# Nanobody substitutions against a Sulfuricurvum nitrogenase-associated protein

The target, a nitrogenase-associated protein from Sulfuricurvum (possibly one domain of it): MIKLVVFYEKPFCAANAKQKQILRASGCTIIERNLLEHDLDKETLRTFMGEKKVTDWFNPAAPAIKNGEISPDTLNEEAAMELLMSNPILIRRPLMVIGSEKLCGFDADKVSEVLERYVEPMPKINCMEKGCLEKRSE

The starting nanobody (VHH): EVQLVESGGGLVQPGGSLRLSCAASGFHFSLYWMSWVRQAPGKGLEWIGRINTAGNTNYNPSLQSLVTISRDNSKNTLYLQMNSLRAEDTATYYCARVNYQYGRPDYWGQGTTVTVSS

Computed backbone of the complex, before any changes:
């Protein structure tokens, strides 16, 4: 069974590389996208944020956030989305599409939950062997 | 729509002073670093300086003694004060918004022309 993850990353980011390793160990095939040069429109980007507070939309490690030049807790949704669309480096990484789910940030428990729902029946012949029947996941 | 409109250019005598203004609209001005850039006739772009959201400035070292950048966030306006002007300061002066991701302009205006001539 192949589970596809579209993974929007900062190129050469060590944390994103580790997150991809976790996903591959869970049986995922990853389609990598450069978050810094994404082609997402504002409405689509907003769907990745889900029910998160505006502060949680931002990458806390970004220099402008760490040094206090941008204080996400003072922003309404409109101002926040403007900044994120104009400056993708500020977006909390990664953005992921897993099946029909769109996620912002890497939360191991949430990812495991979404992957459990991402079940696709395999032909029984392919799953009769020990190696094809994964009990597994993680 | 992002708009940056420069004004205050014109003819000035050598040794004179001039203050340029840039009216910003279509974005949350107070959240962005801003910059001034100039282009002399037949020359490339020359960076003048940058101002952050708190008003702290960083200048091109060759121009540092001649220019002062300031901002008024309540009026969405950026300023460039220039002193002791010389003929070589004749240029089109552009106001620019700085992109945090790349550290360089993503929008700028049409410019205002300063001519230093006797």
């Amino acid at each position: 069974m192949i589970k596809l993850v579209v993974f929007y990353e900062k190129p050469f980011c060590a944390a994103n590389a580790k997150q991809k390793q976790i996903l591959r160990a869970s049986g995922c095939t990853i389609i990598e996208r450069n978050l810094l040069e994404h082609d997402l429109d504002k409405e689509t980007l907003r769907t990745f944020m889900g029910e998160k507070k505006v502060t949680d939309w931002f990458n806390p490690a970004a220099p402008a956030i760490k040094n206090g030049e941008i204080s996400p807790d003072t922003l309404n949704e409109e101002a926040a989305m403007e900044l994120l669309m104009s400056n993708p480096i500020l977006i909390r990484r990664p953005l992921m599409v897993i099946g029909s789910e769109k996620l912002c940030g890497f939360d191991a428990d949430k990812v495991s939950e979404v992957l459990e729902r991402y079940v696709e029946p395999m032909p029984k012949i392919n799953c009769m062997e020990k190696g094809c029947l994964e009990k597994r996941s993680e | 729509e992002v708009q940056l409109v420069e004004s205050g250019g014109g003819l000035v005598q050598p040794g004179g002073s001039l203050r340029l203004s840039c009216a910003a609209s279509g974005f949350h001005f107070s959240l962005y670093w801003m910059s001034w850039v100039r282009q002399a006739p037949g020359k490339g772009l020359e960076w003048i300086g940058r101002i952050n959201t708190a008003g702290n400035t960083n200048y091109n070292p060759s121009l540092q003694s001649l220019v002062t950048i300031s901002r008024d966030n309540s009026k969405n306006t950026l300023y460039l004060q220039m002193n002791s002007l010389r003929a070589e300061d004749t240029a089109t002066y552009y106001c620019a918004r700085v992109n945090y991701q790349y550290g360089r302009p993503d929008y700028w205006g049409q410019g205002t022309t300063v001519t230093v001539s006797s």

The site on the target combined helical residues (Ala64, Asn67, Glu78, Ala79, Glu82, Leu83, Ser86, Pro88, Ile89) with loop residues (Leu36, Glu37, Gly68, Glu69, Ile70, Leu75, Asn76, Asn87). It thus offered hydrophobic side chains interspersed with glutamates and neutral polar groups.

Every structure and outcome here came from computational prediction, with nothing measured in an assay. Each variant was built on, and compared with, the incumbent, meaning the best design up to that point. Numbering is sequential along each chain and follows no antibody scheme.

## p.Leu31Ile

With p.Leu31Ile in the binder's CDR1, predicted affinity stayed about level. Isoleucine keeps leucine's size and hydrophobicity while moving the branch closer to the backbone. Neither this variant nor the starting design could be placed reliably on the target, and the start remained the incumbent.

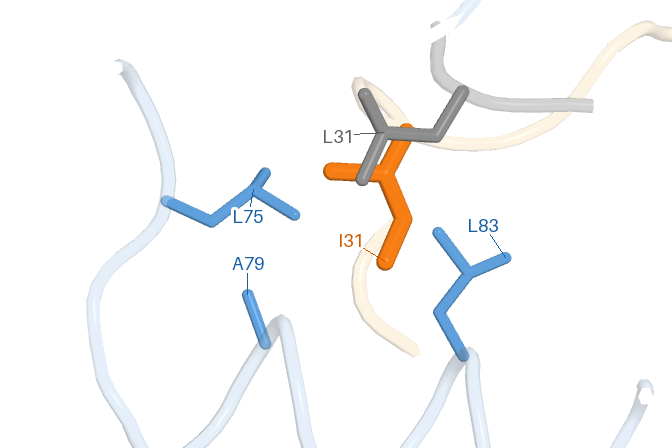
The p.Leu31Ile substitution, with the old side chain in gray, the new one in orange and target Leu75, Ala79 and Leu83 in blue. These views use one predicted model apiece and draw its polar contacts as dashes; the description keeps to bonds found in a majority of the models.

## p.Leu31Trp

Predicted affinity fell with p.Leu31Trp. A bulky indole may have been harder to accommodate than either aliphatic side chain, but without a dependable pose that was only a guess. The binder kept Leu31.

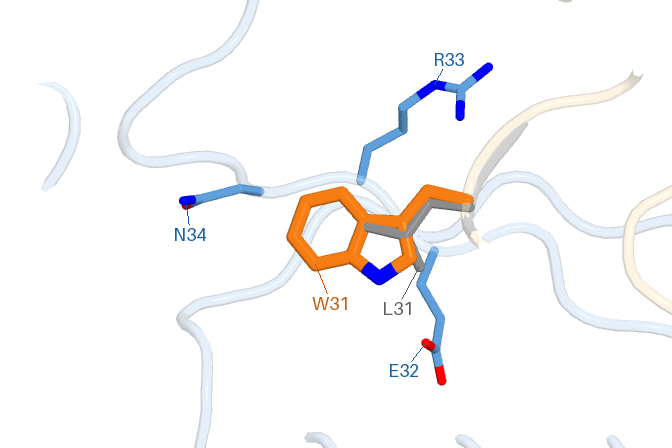
The p.Leu31Trp substitution with target Glu32, Arg33 and Asn34, the old binder superimposed on the new pose.

## p.His28Ile

The CDR1 substitution p.His28Ile was expected to hurt. It exchanged a polar ring capable of hydrogen bonding for a branched hydrocarbon. The binding geometry remained uncertain, so no particular contact could be blamed.

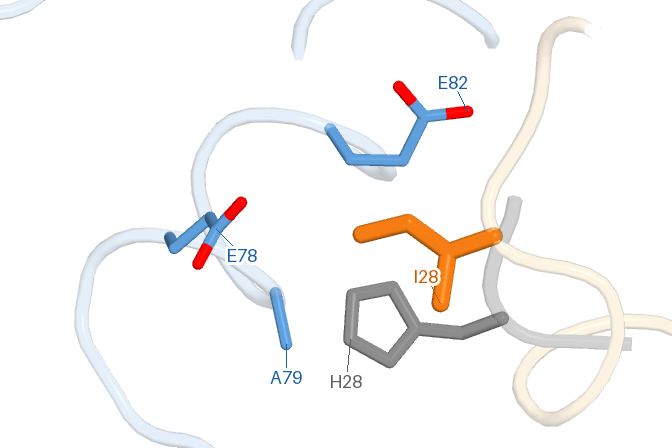
A close-up of p.His28Ile with target Glu78, Ala79 and Glu82.

## p.His28Asn

Under p.His28Asn, predicted affinity fell. Asparagine can mimic some of histidine's hydrogen bonds, so polarity alone seemed insufficient here, although there was no trustworthy pose to check this against. His28 stayed in the binder.

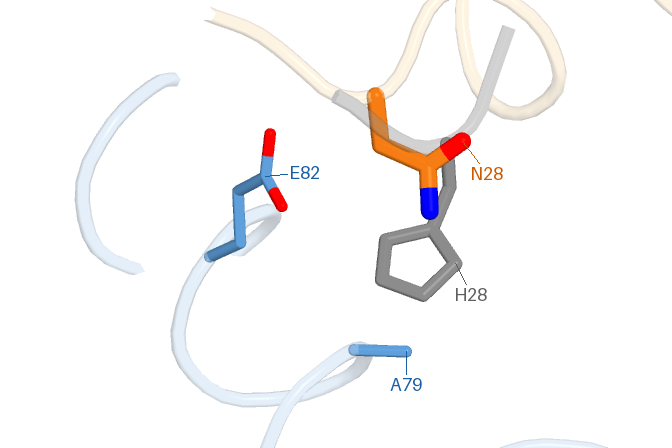
A close-up of p.His28Asn with target Ala79 and Glu82.

## p.Thr53Val

In CDR2, p.Thr53Val lowered predicted affinity and was dropped. Valine has nearly the shape of threonine, with a methyl in place of the hydroxyl. That hinted at a role for the hydroxyl, but the complex was too uncertain to identify a partner.

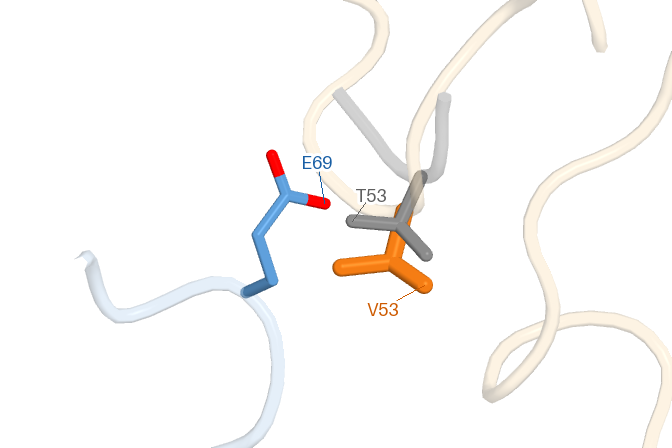
The p.Thr53Val substitution beside target Glu69.

## p.Tyr32Gly + p.Trp33Tyr

Together, p.Tyr32Gly + p.Trp33Tyr were expected to hurt, and neither was kept. One CDR1 aromatic gave way to flexible glycine while its neighbor became smaller. With no settled pose and two simultaneous changes, the loss could not be assigned to either.

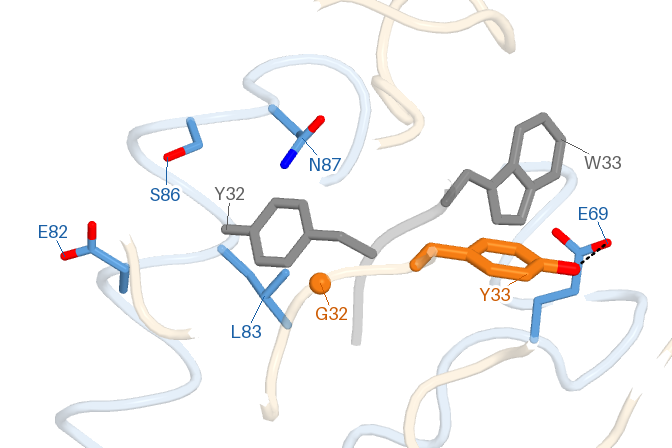
The pair p.Tyr32Gly + p.Trp33Tyr with target Glu69, Glu82, Leu83, Ser86 and Asn87.

## p.Arg97Asn

Predicted affinity fell when p.Arg97Asn was made at the base of CDR3. Giving up a positive charge might be unfavorable against a glutamate-rich site, though no reliable contacts supported that inference. The binder retained Arg97.

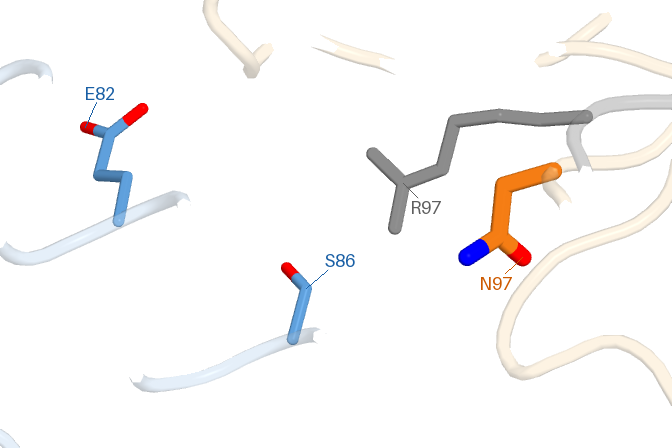
The p.Arg97Asn substitution with target Glu82 and Ser86.

## p.Leu31Ile + p.Tyr100Thr

The combination p.Leu31Ile + p.Tyr100Thr was expected to hurt, leaving the incumbent unchanged. Its placement on the target was again unresolved. Since p.Leu31Ile alone had been roughly neutral, losing the aromatic ring at binder position 100 in CDR3 was the likelier cause.

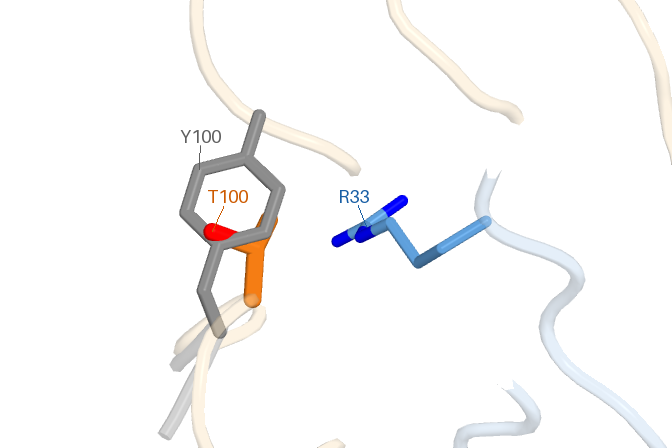
The p.Tyr100Thr substitution with target Arg33, the old binder superimposed on the new pose.

## p.Trp33Ala

With p.Trp33Ala in CDR1, predicted affinity rose. The Trp33 binder had lacked a convincing pose, whereas this variant adopted one, with Ala33 just grazing target Glu69. So faint a contact was unlikely to explain the gain. More plausibly, the indole had obstructed the approach to the target or the arrangement of the binder's loops. This variant became the incumbent.

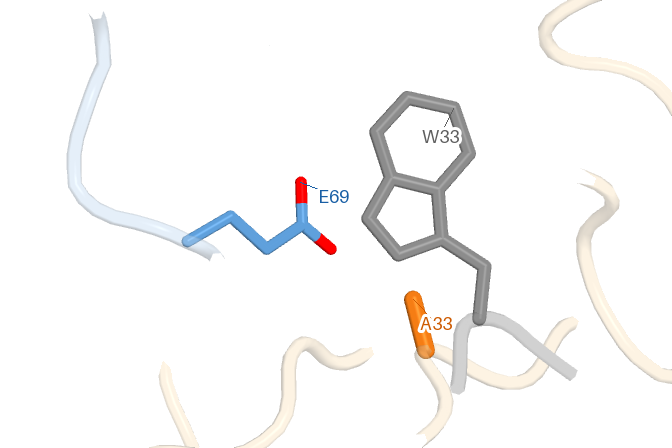
A close-up of p.Trp33Ala with target Glu69.

## p.His28Glu

On the Ala33 background, p.His28Glu was expected to hurt. Binder His28 had rested against target Glu78 and Glu82, making both side-chain and backbone hydrogen bonds to Glu82. Glu28 preserved only the backbone bond, and binder Tyr32 also lost its hydrogen bond to target Glu82. Repulsion between neighboring carboxylates was a reasonable explanation, along with the loss of the ring. The substitution was discarded.

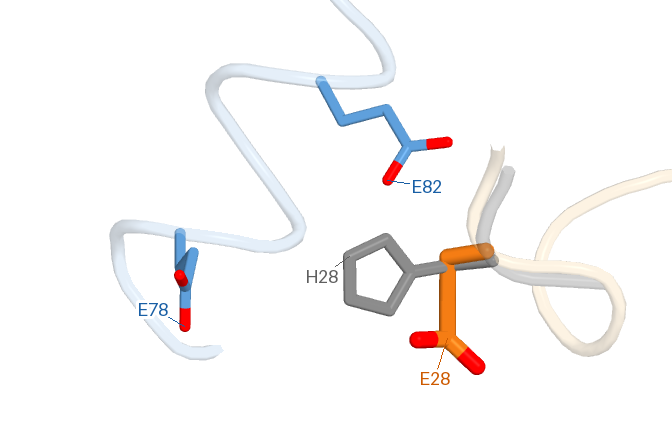
The p.His28Glu substitution with target Glu78 and Glu82.

## p.His28Tyr + p.Tyr32Trp

For p.His28Tyr + p.Tyr32Trp, predicted affinity rose sharply. Binder Tyr28 gave up histidine's side-chain hydrogen bond to target Glu82 but kept the backbone one, and it lay against Ala79 as well as Glu78 and Glu82. Binder Trp32 retained tyrosine's hydrogen bond to target Glu82 and its contact with Leu83, while also reaching Ser86 and Asn87.

Elsewhere, binder Leu31 gained contact with target Leu75, and target Asn87 picked up a hydrogen bond from binder Asn99 and packing from binder Gln101. Larger aromatics probably suited this helix because they could cover more of it while still offering polar groups to its glutamates. Neither substitution was made alone, so the credit belonged to the pair, and both entered the incumbent.

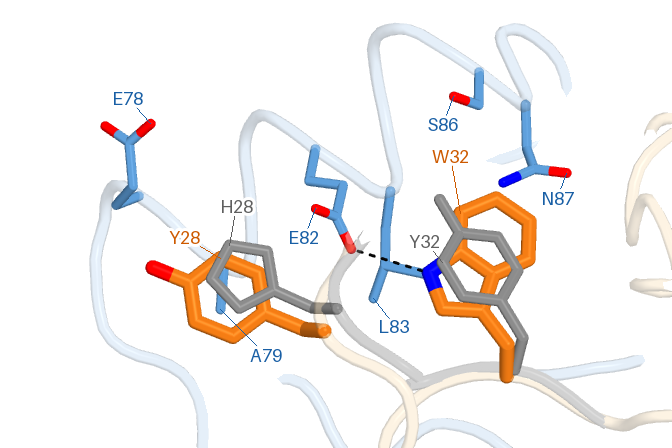
The pair p.His28Tyr + p.Tyr32Trp with target Glu78, Ala79, Glu82, Leu83, Ser86 and Asn87.

## p.Arg50Asn + p.Tyr100Glu

The pairing p.Arg50Asn + p.Tyr100Glu was expected to hurt badly. Binder Arg50 in CDR2 had formed a salt bridge with target Glu69. Binder Tyr100 had nestled among target Ala64, Ile70, Leu83 and Asn87, with a backbone hydrogen bond to Asn87.

The variant could no longer be positioned with confidence. Removing a complementary charge and presenting a carboxylate to a largely hydrophobic patch could each have been costly, and this variant did not separate them. Neither substitution was carried forward.

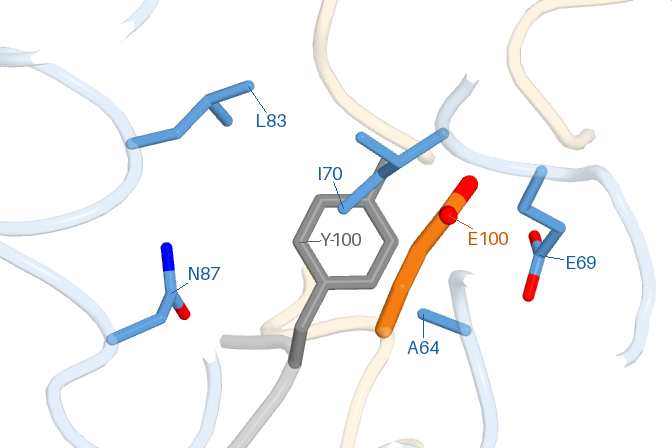
The p.Tyr100Glu substitution with target Ala64, Glu69, Ile70, Leu83 and Asn87, the variant superimposed on the earlier design's pose.

## p.Ala54Lys

In CDR2, p.Ala54Lys was expected to help. Binder Ala54 had made no consistent contact with the target, and Lys54 only brushed target Asn67 and Gly68. These contacts did little to explain the gain. A positive charge near target Glu69 may have improved the electrostatics, although no salt bridge from the lysine appeared. Lys54 joined the incumbent.

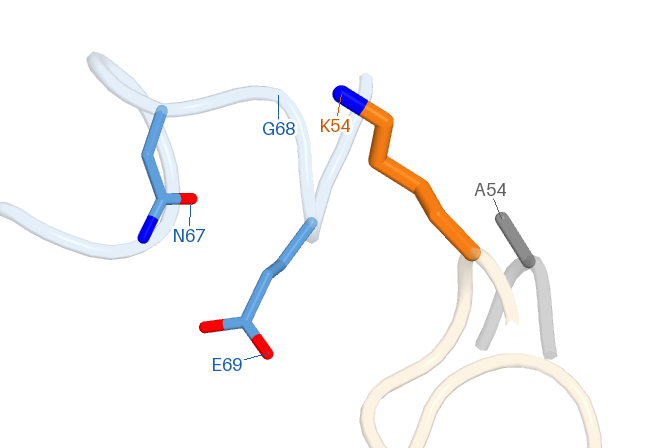
The p.Ala54Lys substitution with target Asn67, Gly68 and Glu69.

## p.Gln101Gly + p.Tyr102Arg

With p.Gln101Gly + p.Tyr102Arg in CDR3, predicted affinity fell. Binder Gln101 had hydrogen bonded to the backbone of target Leu36 and Ile89, packed against those residues and Pro88, and made a backbone hydrogen bond to Asn87. Glycine merely skimmed target Asn87 and Ile89.

Binder Tyr102 had hydrogen bonded to target Glu37, whereas Arg102 found no lasting partner despite its complementary charge. Binder Tyr100 also lost contact with target Leu83. The pair seemed to loosen the fit of the loop, though each substitution's share was unknown. The incumbent stood.

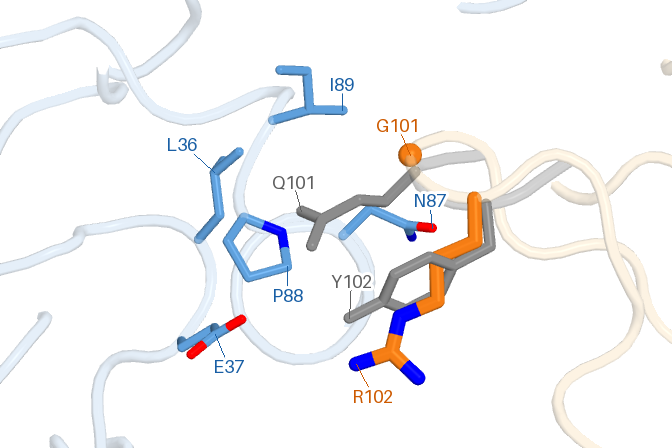
The pair p.Gln101Gly + p.Tyr102Arg with target Leu36, Glu37, Asn87, Pro88 and Ile89.

## p.Tyr100Thr

Predicted affinity fell steeply with p.Tyr100Thr alone. The tyrosine had engaged target Ala64, Ile70, Leu83 and Asn87, while the threonine variant had no dependable pose. Threonine was presumably too short to span that patch. This agreed with both earlier variants that replaced binder Tyr100, and the tyrosine stayed.

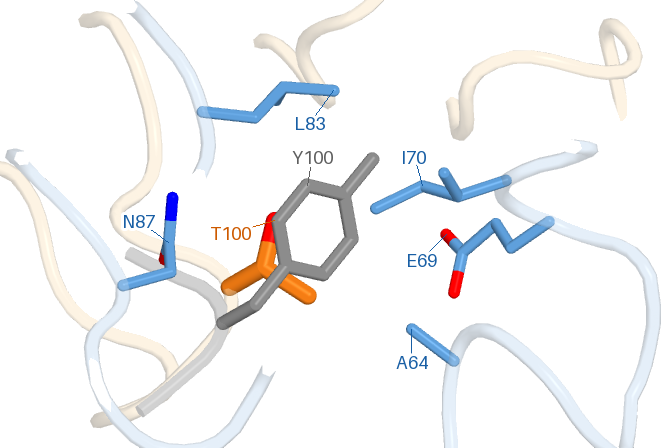
A close-up of p.Tyr100Thr with target Ala64, Glu69, Ile70, Leu83 and Asn87.

## p.Trp32Thr

The substitution p.Trp32Thr was expected to hurt severely. Binder Trp32 had hydrogen bonded to target Glu82 and covered Leu83, Ser86 and Asn87, but Thr32 held no stable contact. Binder Tyr28 also lost its packing against target Glu78 and its backbone bond to Glu82, and binder Leu31 parted from target Leu83.

Binder Tyr100 gained packing and a hydrogen bond with target Glu69, which did not compensate. The large ring apparently helped seat the rest of CDR1, and Trp32 was retained.

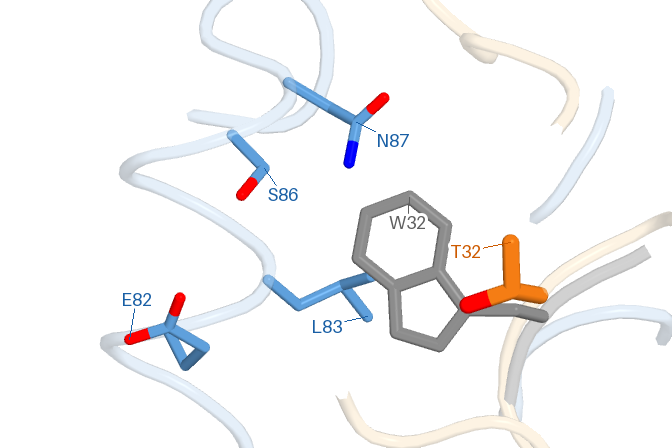
A close-up of p.Trp32Thr with target Glu82, Leu83, Ser86 and Asn87.

## The resulting design

The best design overall carried p.His28Tyr + p.Tyr32Trp + p.Trp33Ala + p.Ala54Lys. Its predicted affinity was far above that of the start, and its interface was modelled with confidence.

Its sequence: EVQLVESGGGLVQPGGSLRLSCAASGFYFSLWAMSWVRQAPGKGLEWIGRINTKGNTNYNPSLQSLVTISRDNSKNTLYLQMNSLRAEDTATYYCARVNYQYGRPDYWGQGTTVTVSS

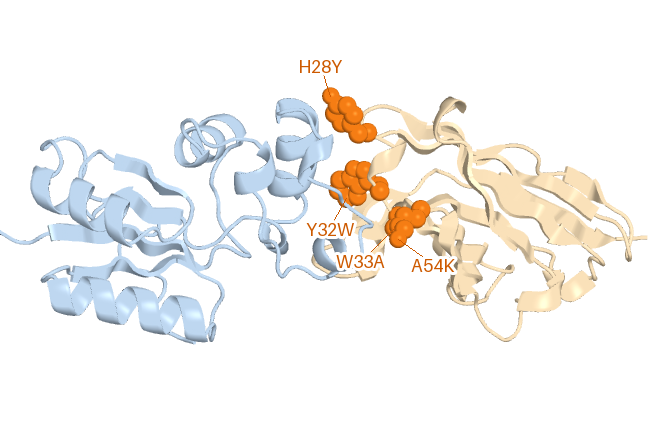
The whole final complex, with the target in pale blue, the binder in pale orange and side chains that differ from the start as orange spheres.

## What this target wants from a binder

The predictions favored large aromatics at binder positions 32 and 100: tryptophan along the target's Glu82 to Asn87 stretch, and tyrosine against target Ala64, Ile70 and Leu83. Binder Tyr28, favored together with Trp32, lay along the same helix and hydrogen bonded to target Glu78 in the final model. A medium aliphatic residue suited binder position 31, where leucine met target Leu75, Ala79 and Leu83.

Polar contacts surrounded this core, though most were not tested individually. Binder Arg50, Asn52 and Thr53 gathered around target Glu69, and lysine was preferred to alanine at binder position 54. In CDR3, binder Asn99 and Gln101 hydrogen bonded to the target backbone and to target Asn87, while binder Tyr102 reached target Glu37.

The predictions argued against tryptophan at binder positions 31 and 33, against isoleucine, asparagine or glutamate at 28, and against valine at 53 or asparagine at 97. They also disfavored replacing Gln101 and Tyr102 together with glycine and arginine. Among single substitutions, shrinking the aromatic at 32 or 100 to threonine carried the largest predicted cost.